The target is the peptidase C39 domain of CyaB, the cyclolysin secretion/processing ATP-binding protein of Bordetella pertussis: QCASVPDSGLLCLVMLARYHGLAADPEQLRHEFAEQAFCSETIQLAARRVGLKVRRHRPAPARLPRAPLPAIALDRQGGYFVLARFEPGADQAVLIQRPGQAPARLGQAEFEALWAGELLLC

The starting design is a 93-residue minibinder: NNEAEMAYFDEDDDPNGPPDRPPSMTFEQAEEAAENWTEQIRQGLKEGIVRPSEVHMFFLFYGTAIVSMLAREERREMRREIKRNLLEVAAEQ

Here is the predicted structure of the unmutated complex.
Amino acid sequence: QCASVPDSGLLCLVMLARYHGLAADPEQLRHEFAEQAFCSETIQLAARRVGLKVRRHRPAPARLPRAPLPAIALDRQGGYFVLARFEPGADQAVLIQRPGQAPARLGQAEFEALWAGELLLC
Amino acid sequence: NNEAEMAYFDEDDDPNGPPDRPPSMTFEQAEEAAENWTEQIRQGLKEGIVRPSEVHMFFLFYGTAIVSMLAREERREMRREIKRNLLEVAAEQ
């Protein structure tokens, strides 16, 4: 079932596709997927359409330092953000970017309060 | 991969693409946002929070966000402006 925060999943997918050198037009994708909310299933389908293989994972937090980042992360409100860097042991160890906002640093506890435990990994 | 990331900033919009949603930023607002985000990246580099190897990634991320909020006819010029900012920051390193 798709999350209810439209556009955040789409924008994160476009950001990630562009990071990997792939063409992705948010308006074309929105139109092609019939204005559906871009939840994890729709993100995976749209990623395949633009040539990006994305898989859903629910890793324990201890596994995050080894995850292939940047990745798309599900927040507890049903929206999506990019997890750009995770460096355990550093103060303000987590670097994220919400669509439409500047990059932000979070402490690990703050990140765990935000993150719903799901990543979409390339 | 920097070459692939730079290609985004040189793209032209497809004139036959699907209809745009209404823009949520004026060009002037987007210019101000781009200047502010560029300065945040500079400050992050100065403080050691942002690594030089991450500069292209952050410019691509905020560039994608800003451009998506503009009218289609304004997007090419904004990508060029963001690219100029990226190149200036990279040259400072």

The site combines a helical face of the target (V14, M15, R18, Y19), neighbouring strands (V82, A84, R85, Q97) and a loop running from R98 to P103. The binder lays helix 3 across this surface, flanked by helices 1 and 2, while one of its loops reaches a polar patch around target E27 and R30.

All structures and binding changes here are computed from predicted interfaces, not measured. Each candidate makes one or more replacements in the template, the best design so far.

## Candidate 1

Problem: What does P19R do in the binder loop after helix 1?

Solution: It ranks about the same, so the template stays. Proline only grazes target E27, and arginine only grazes target D25 and Q28. The pose shifts, with binder E5 gaining a hydrogen bond to target Y19 and binder E11 losing its salt bridge to target R18, changes that may offset each other.

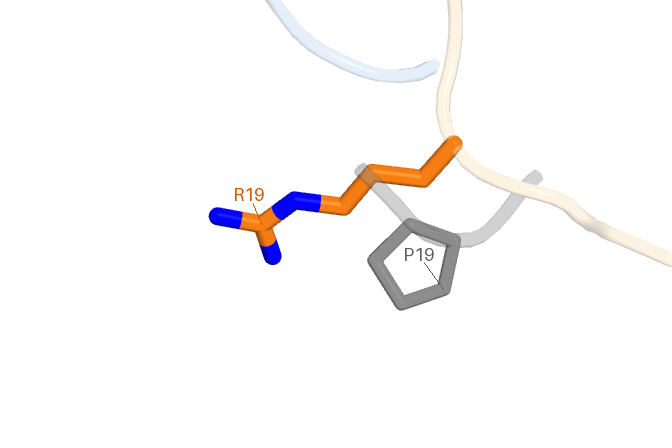
P19R, with the old binder laid onto the new pose, the old side chain gray and the new orange; target residues, blue in close-ups, are too distant to draw. Throughout, dashed lines are the polar contacts of just the one model drawn; some don't hold up in repeat predictions, and the text doesn't count them.

## Candidate 2

Problem: How does F58I/T64I, in helix 3, fare?

Solution: It ranks far better and becomes the template. I64 keeps threonine's contacts with target V14 and M15 and adds R18, while I58 retains target L95 and P103 but loses A84. Exchanging a hydroxyl for hydrocarbon at 64 plausibly suits that nonpolar patch, though neither replacement is tested alone.

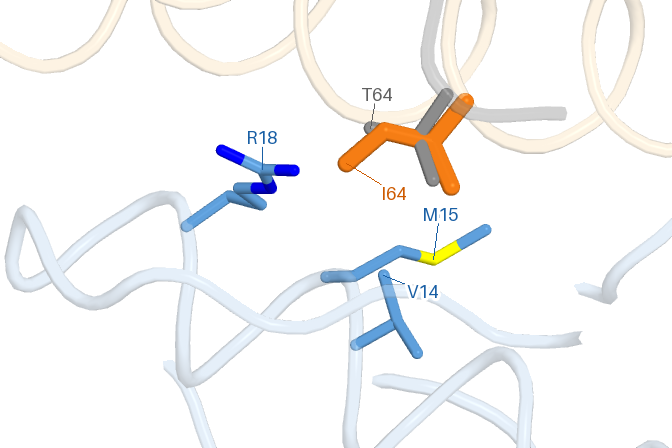
T64I beside target V14, M15 and R18.

## Candidate 3

Problem: What follows from E5Y/I64T, in helices 1 and 3?

Solution: The modelled interface deteriorates sharply, and the pair is dropped. Y5 lies against target Y19 as glutamate does, whereas T64 gives up target R18. This fits a preference for isoleucine at 64, although the tyrosine may share the blame.

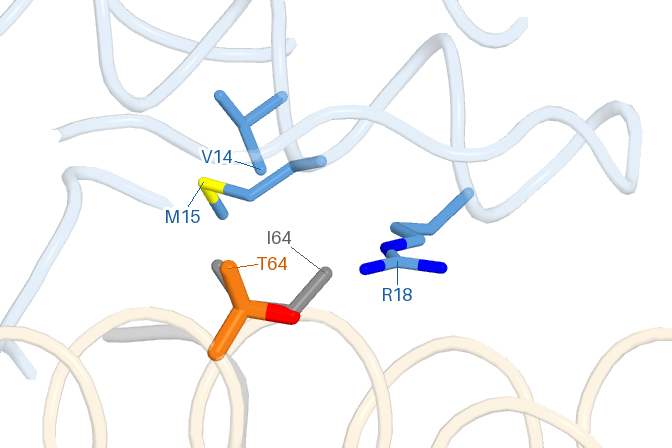
I64T beside target V14, M15 and R18.

## Candidate 4

Problem: How does the loop replacement R21T affect the design?

Solution: It is predicted to be harmful, so R21 stays. Arginine forms a salt bridge with target D7 and rests against target R30 despite their like charges. Threonine offers a hydrogen bond to target E27 instead, apparently too little to repay the lost ion pair and packing.

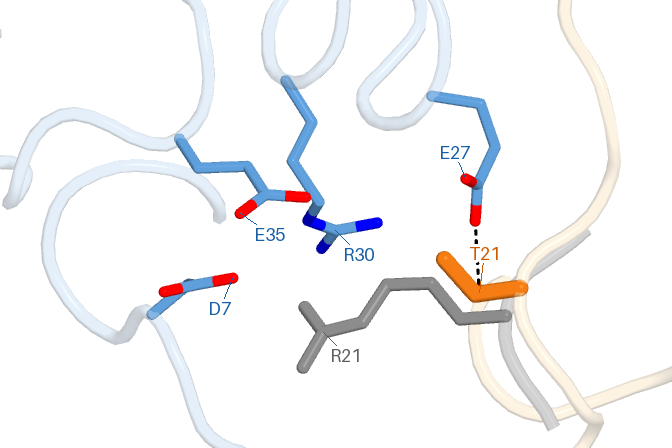
R21T with target D7, E27, R30 and E35.

## Candidate 5

Problem: What is the effect of E5I in helix 1?

Solution: The predicted effect is slightly positive, and I5 joins the template. Both side chains touch target Y19, but a hydrocarbon is probably a more suitable neighbour for the aromatic ring than a carboxylate.

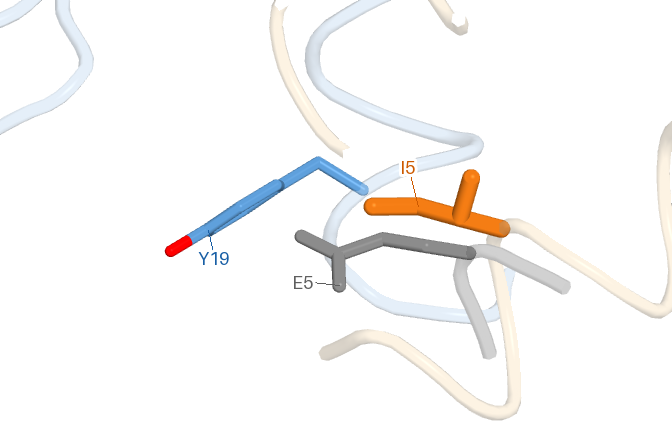
E5I next to target Y19.

## Candidate 6

Problem: What happens with N1Y, at the binder's N-terminus?

Solution: It ranks slightly better and is carried forward. Asparagine scarcely reaches target Y19, while tyrosine settles against both Y19 and H20. The broad ring may cover a little more surface at this edge of the site.

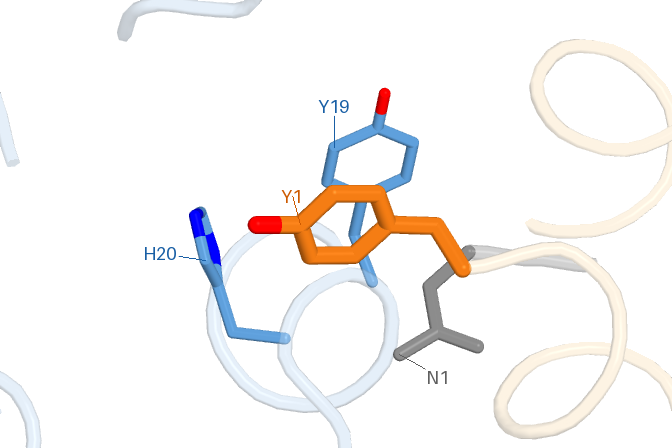
N1Y with target Y19 and H20.

## Candidate 7

Problem: How does helix 2 respond to W37F?

Solution: The modelled interface improves, and F37 enters the template. Tryptophan contacts target G100, whereas phenylalanine contacts Q101 and A102. Binder I41 also gains target P103, and binder Y62 gains target G100, suggesting that the smaller ring lets its neighbours close around this target loop.

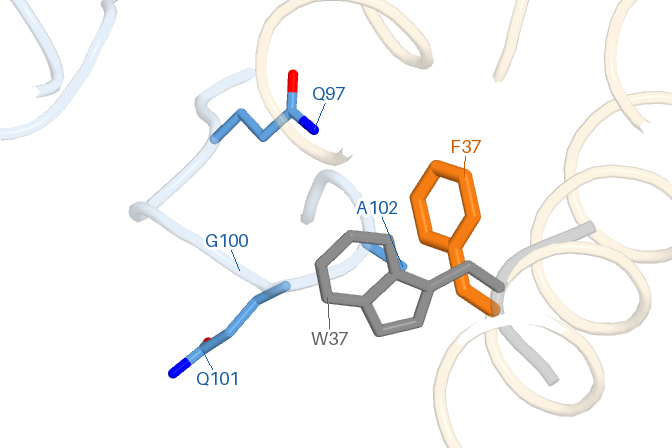
W37F with target Q97, G100, Q101 and A102.

## Candidate 8

Problem: What does P18H/R75H do, placing histidines in a loop and in helix 4?

Solution: It ranks far worse and is set aside. In the template, P18 nestles against target E27, Q28 and H31, and R75 forms a salt bridge with target E27. The candidate cannot be placed reliably on the target, so its contacts are unknown and neither replacement can be singled out.

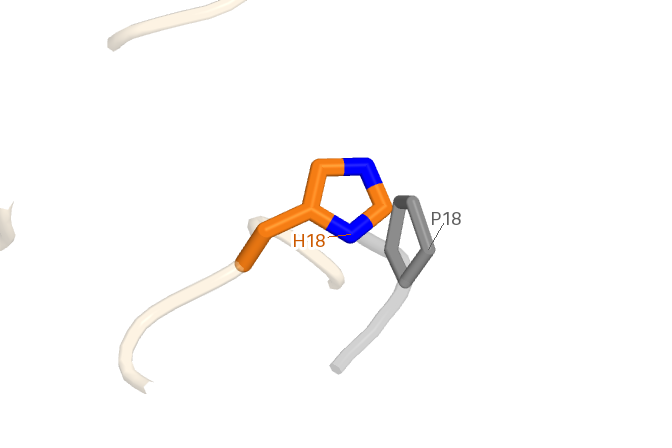
P18H, with the old binder laid onto the new pose and no target residue near enough to draw.

## Candidate 9

Problem: Where does I58F/Y62F, in helix 3, rank?

Solution: About level with the template, which is retained. F58 adds packing against target A84, L95 and Q97, while F62 keeps target G100 but loses Q101. The effects may cancel, or both may be small.

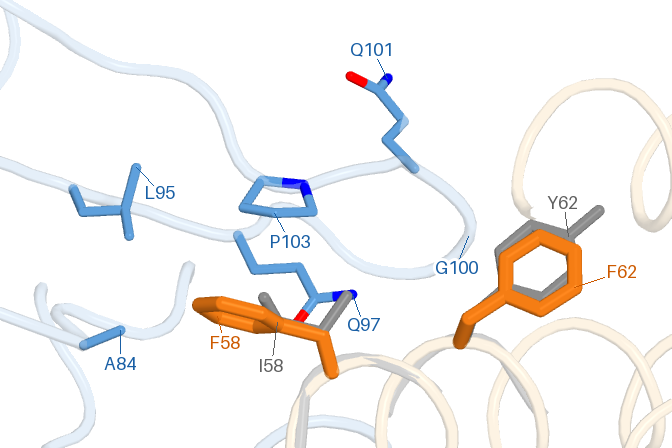
I58F/Y62F with target A84, L95, Q97, G100, Q101 and P103.

## Candidate 10

Problem: What comes of A4W/E54V, in helices 1 and 3?

Solution: This candidate is expected to be a much weaker binder and is not kept. V54 still touches target R85 but cannot form glutamate's salt bridge. Where alanine makes only faint contact, W4 covers target Y19, H20 and G21 and hydrogen-bonds to the Y19 backbone, yet binder Y1 and I5 both lose that tyrosine. The missing charge, crowding by tryptophan, or both could be responsible.

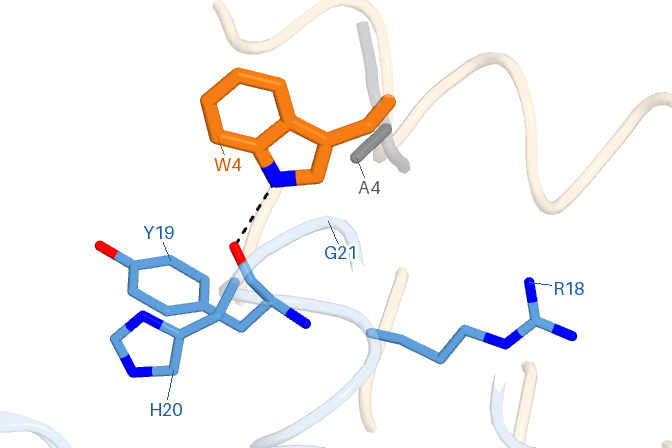
A4W with target R18, Y19, H20 and G21.

## Candidate 11

Problem: What does moving a side-chain branch with I58L do in helix 3?

Solution: It is predicted to be harmless but brings no gain, so I58 remains. Both isomers touch target P103 and hydrogen-bond through their backbone to target Q97, interactions that seem indifferent to the branch point.

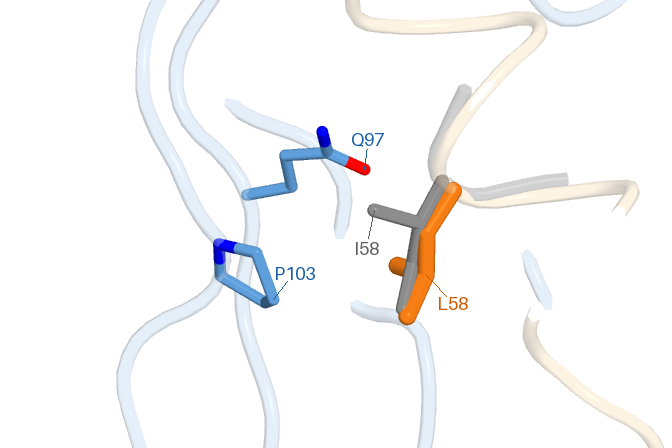
I58L beside target Q97 and P103.

## Candidate 12

Problem: How does L60I fare in the same helix?

Solution: It ranks worse, and the template keeps L60. Leucine spans target R18 and Y19, while isoleucine reaches only R18, and binder I5 loses target Y19 as well. Shape probably matters here, since the two side chains match in size and are similarly hydrophobic.

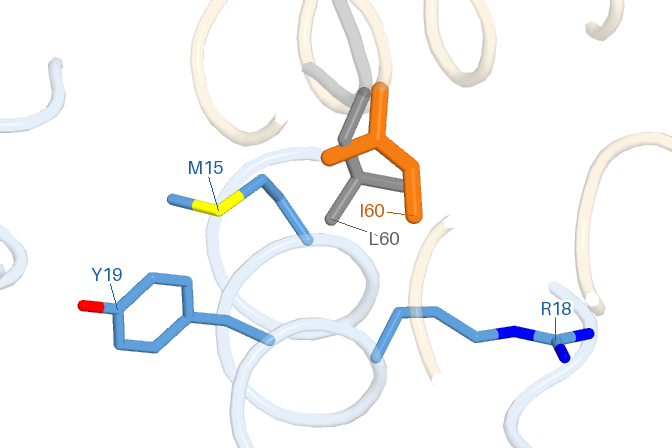
L60I with target M15, R18 and Y19.

## Candidate 13

Problem: What happens when A65G removes a methyl group from helix 3?

Solution: The predicted effect is neutral, and the template stands. Alanine rests on target P99, while glycine merely skims P99 and G100. That contact may be worth little, or new ones elsewhere, such as binder I49 with target Q92, may compensate.

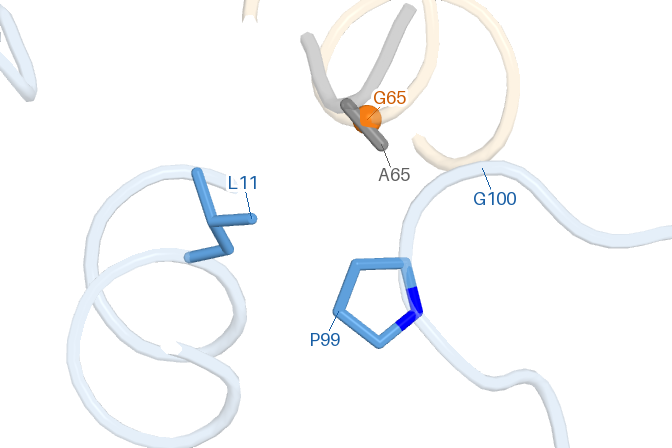
A65G with target L11, P99 and G100.

## Candidate 14

Problem: How does M57I/L60Y, also in helix 3, compare with the template?

Solution: The predicted effect is strongly negative, so neither replacement is adopted. M57 reaches target M15, Y19 and P70, but I57 keeps only Y19. Y60 stays against target R18 and hydrogen-bonds to its backbone, yet loses Y19. Thinner packing at either position could explain the result.

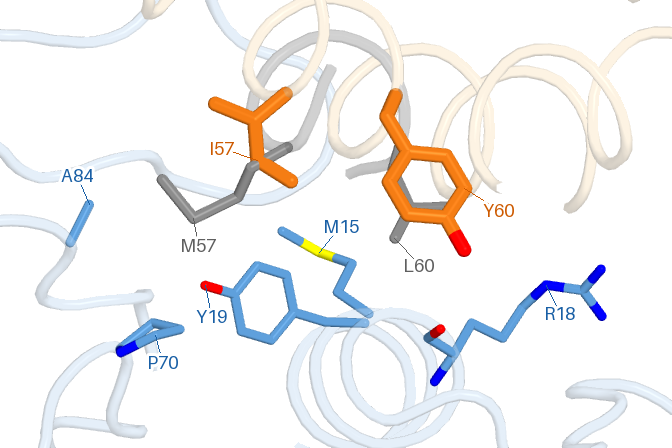
M57I/L60Y with target M15, R18, Y19, P70 and A84.

## Candidate 15

Problem: What does M6L do in helix 1?

Solution: The ranking hardly moves, and M6 stays. Neither side chain makes lasting contact with the target, and the contacts gained elsewhere bring no clear benefit.

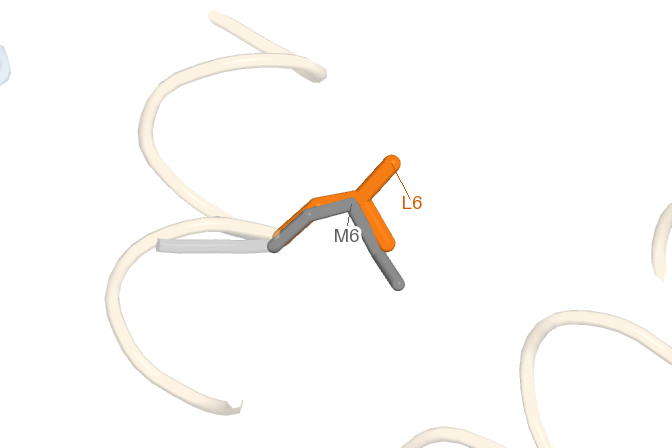
M6L, with no target residue close enough to draw.

## Candidate 16

Problem: What is the outcome of F61T in helix 3?

Solution: It ranks about the same, leaving the template as it is. Phenylalanine contacts target L11, C12, M15, V82, Q97, R98 and P99. Threonine keeps only Q97 and adds a backbone-to-backbone hydrogen bond with target G100. The contacts do not readily explain why losing so much packing costs so little.

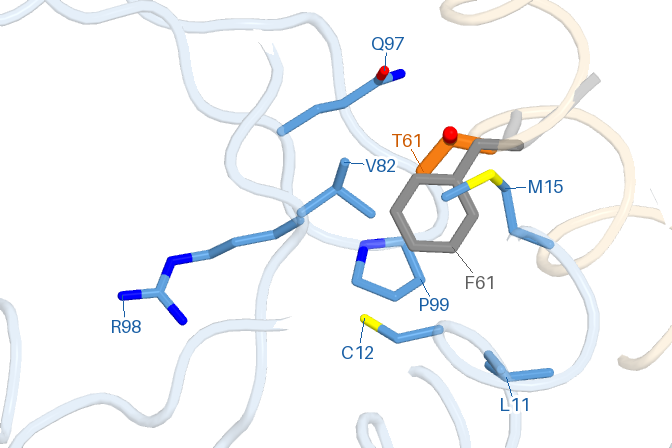
F61T among target L11, C12, M15, V82, Q97, R98 and P99.

## Candidate 17

Problem: How does E11A fare in the loop after helix 1?

Solution: It is predicted to be harmless, though it is not adopted. Glutamate's salt bridge to target R18 gives way to a glancing touch from alanine. The bridge may contribute little, as is common when water competes for charged groups.

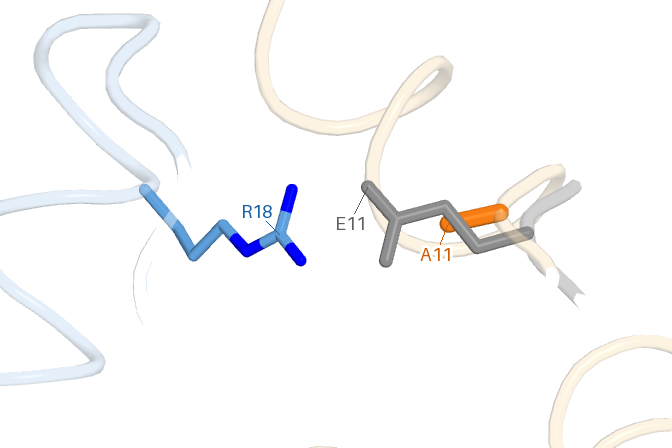
E11A next to target R18.

## Candidate 18

Problem: What does E11Q/F61Q do, placing glutamines in that loop and in helix 3?

Solution: The modelled interface is about as good as before, and the template is unchanged. Q11 trades the salt bridge with target R18 for a hydrogen bond. Q61 loses target L11, C12 and V82, keeps M15, Q97, R98 and P99, and hydrogen-bonds to the Q97 backbone. Both positions appear to tolerate quite different side chains.

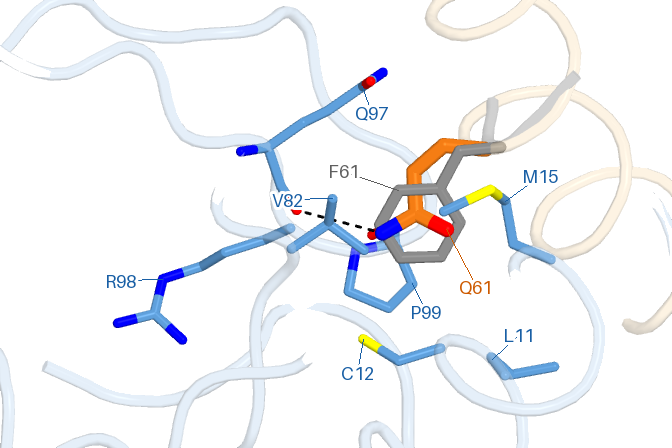
F61Q among target L11, C12, M15, V82, Q97, R98 and P99.

## What the target wants

The best design carries N1Y/E5I/W37F/F58I/T64I, ranks far better than the start and has a confidently predicted interface: YNEAIMAYFDEDDDPNGPPDRPPSMTFEQAEEAAENFTEQIRQGLKEGIVRPSEVHMIFLFYGIAIVSMLAREERREMRREIKRNLLEVAAEQ

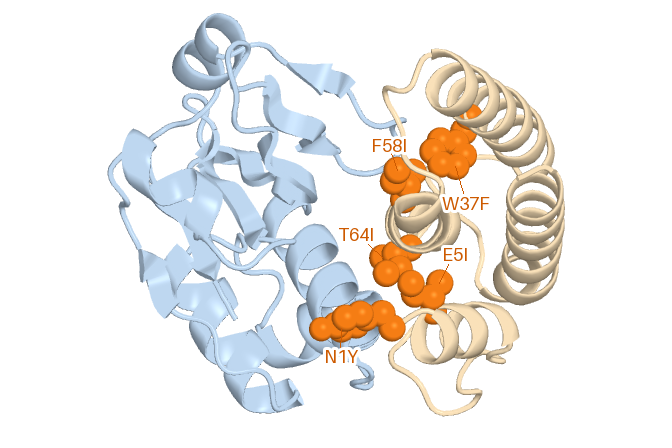
The final complex, with the target pale blue, the binder pale orange and side chains that differ from the start as orange spheres.

The predictions favor well-fitted nonpolar side chains on binder helix 3 against target V14, M15, R18 and Y19. Leucine outranks isoleucine at 60, while isoleucine at 64 and methionine at 57 are supported only by paired replacements. Beside this core, they favor phenylalanine over tryptophan at binder position 37, facing target Q101 and A102, with small gains from binder Y1 and I5 around target Y19.

Among the binder's polar residues, arginine is preferred to threonine at 21. Keeping binder E54 opposite target R85, and binder P18 and R75 near target E27, looks prudent, although each is changed only in a pair. Binder positions 6, 11, 19, 58, 61, 62 and 65 tolerate the alternatives tried, even the extensively packed 61.

The predictions argue against isoleucine at 60, threonine at 21, and the pairs that return threonine to 64, reshape 57 and 60, put histidines at 18 and 75, or combine a bulky residue at 4 with an uncharged one at 54.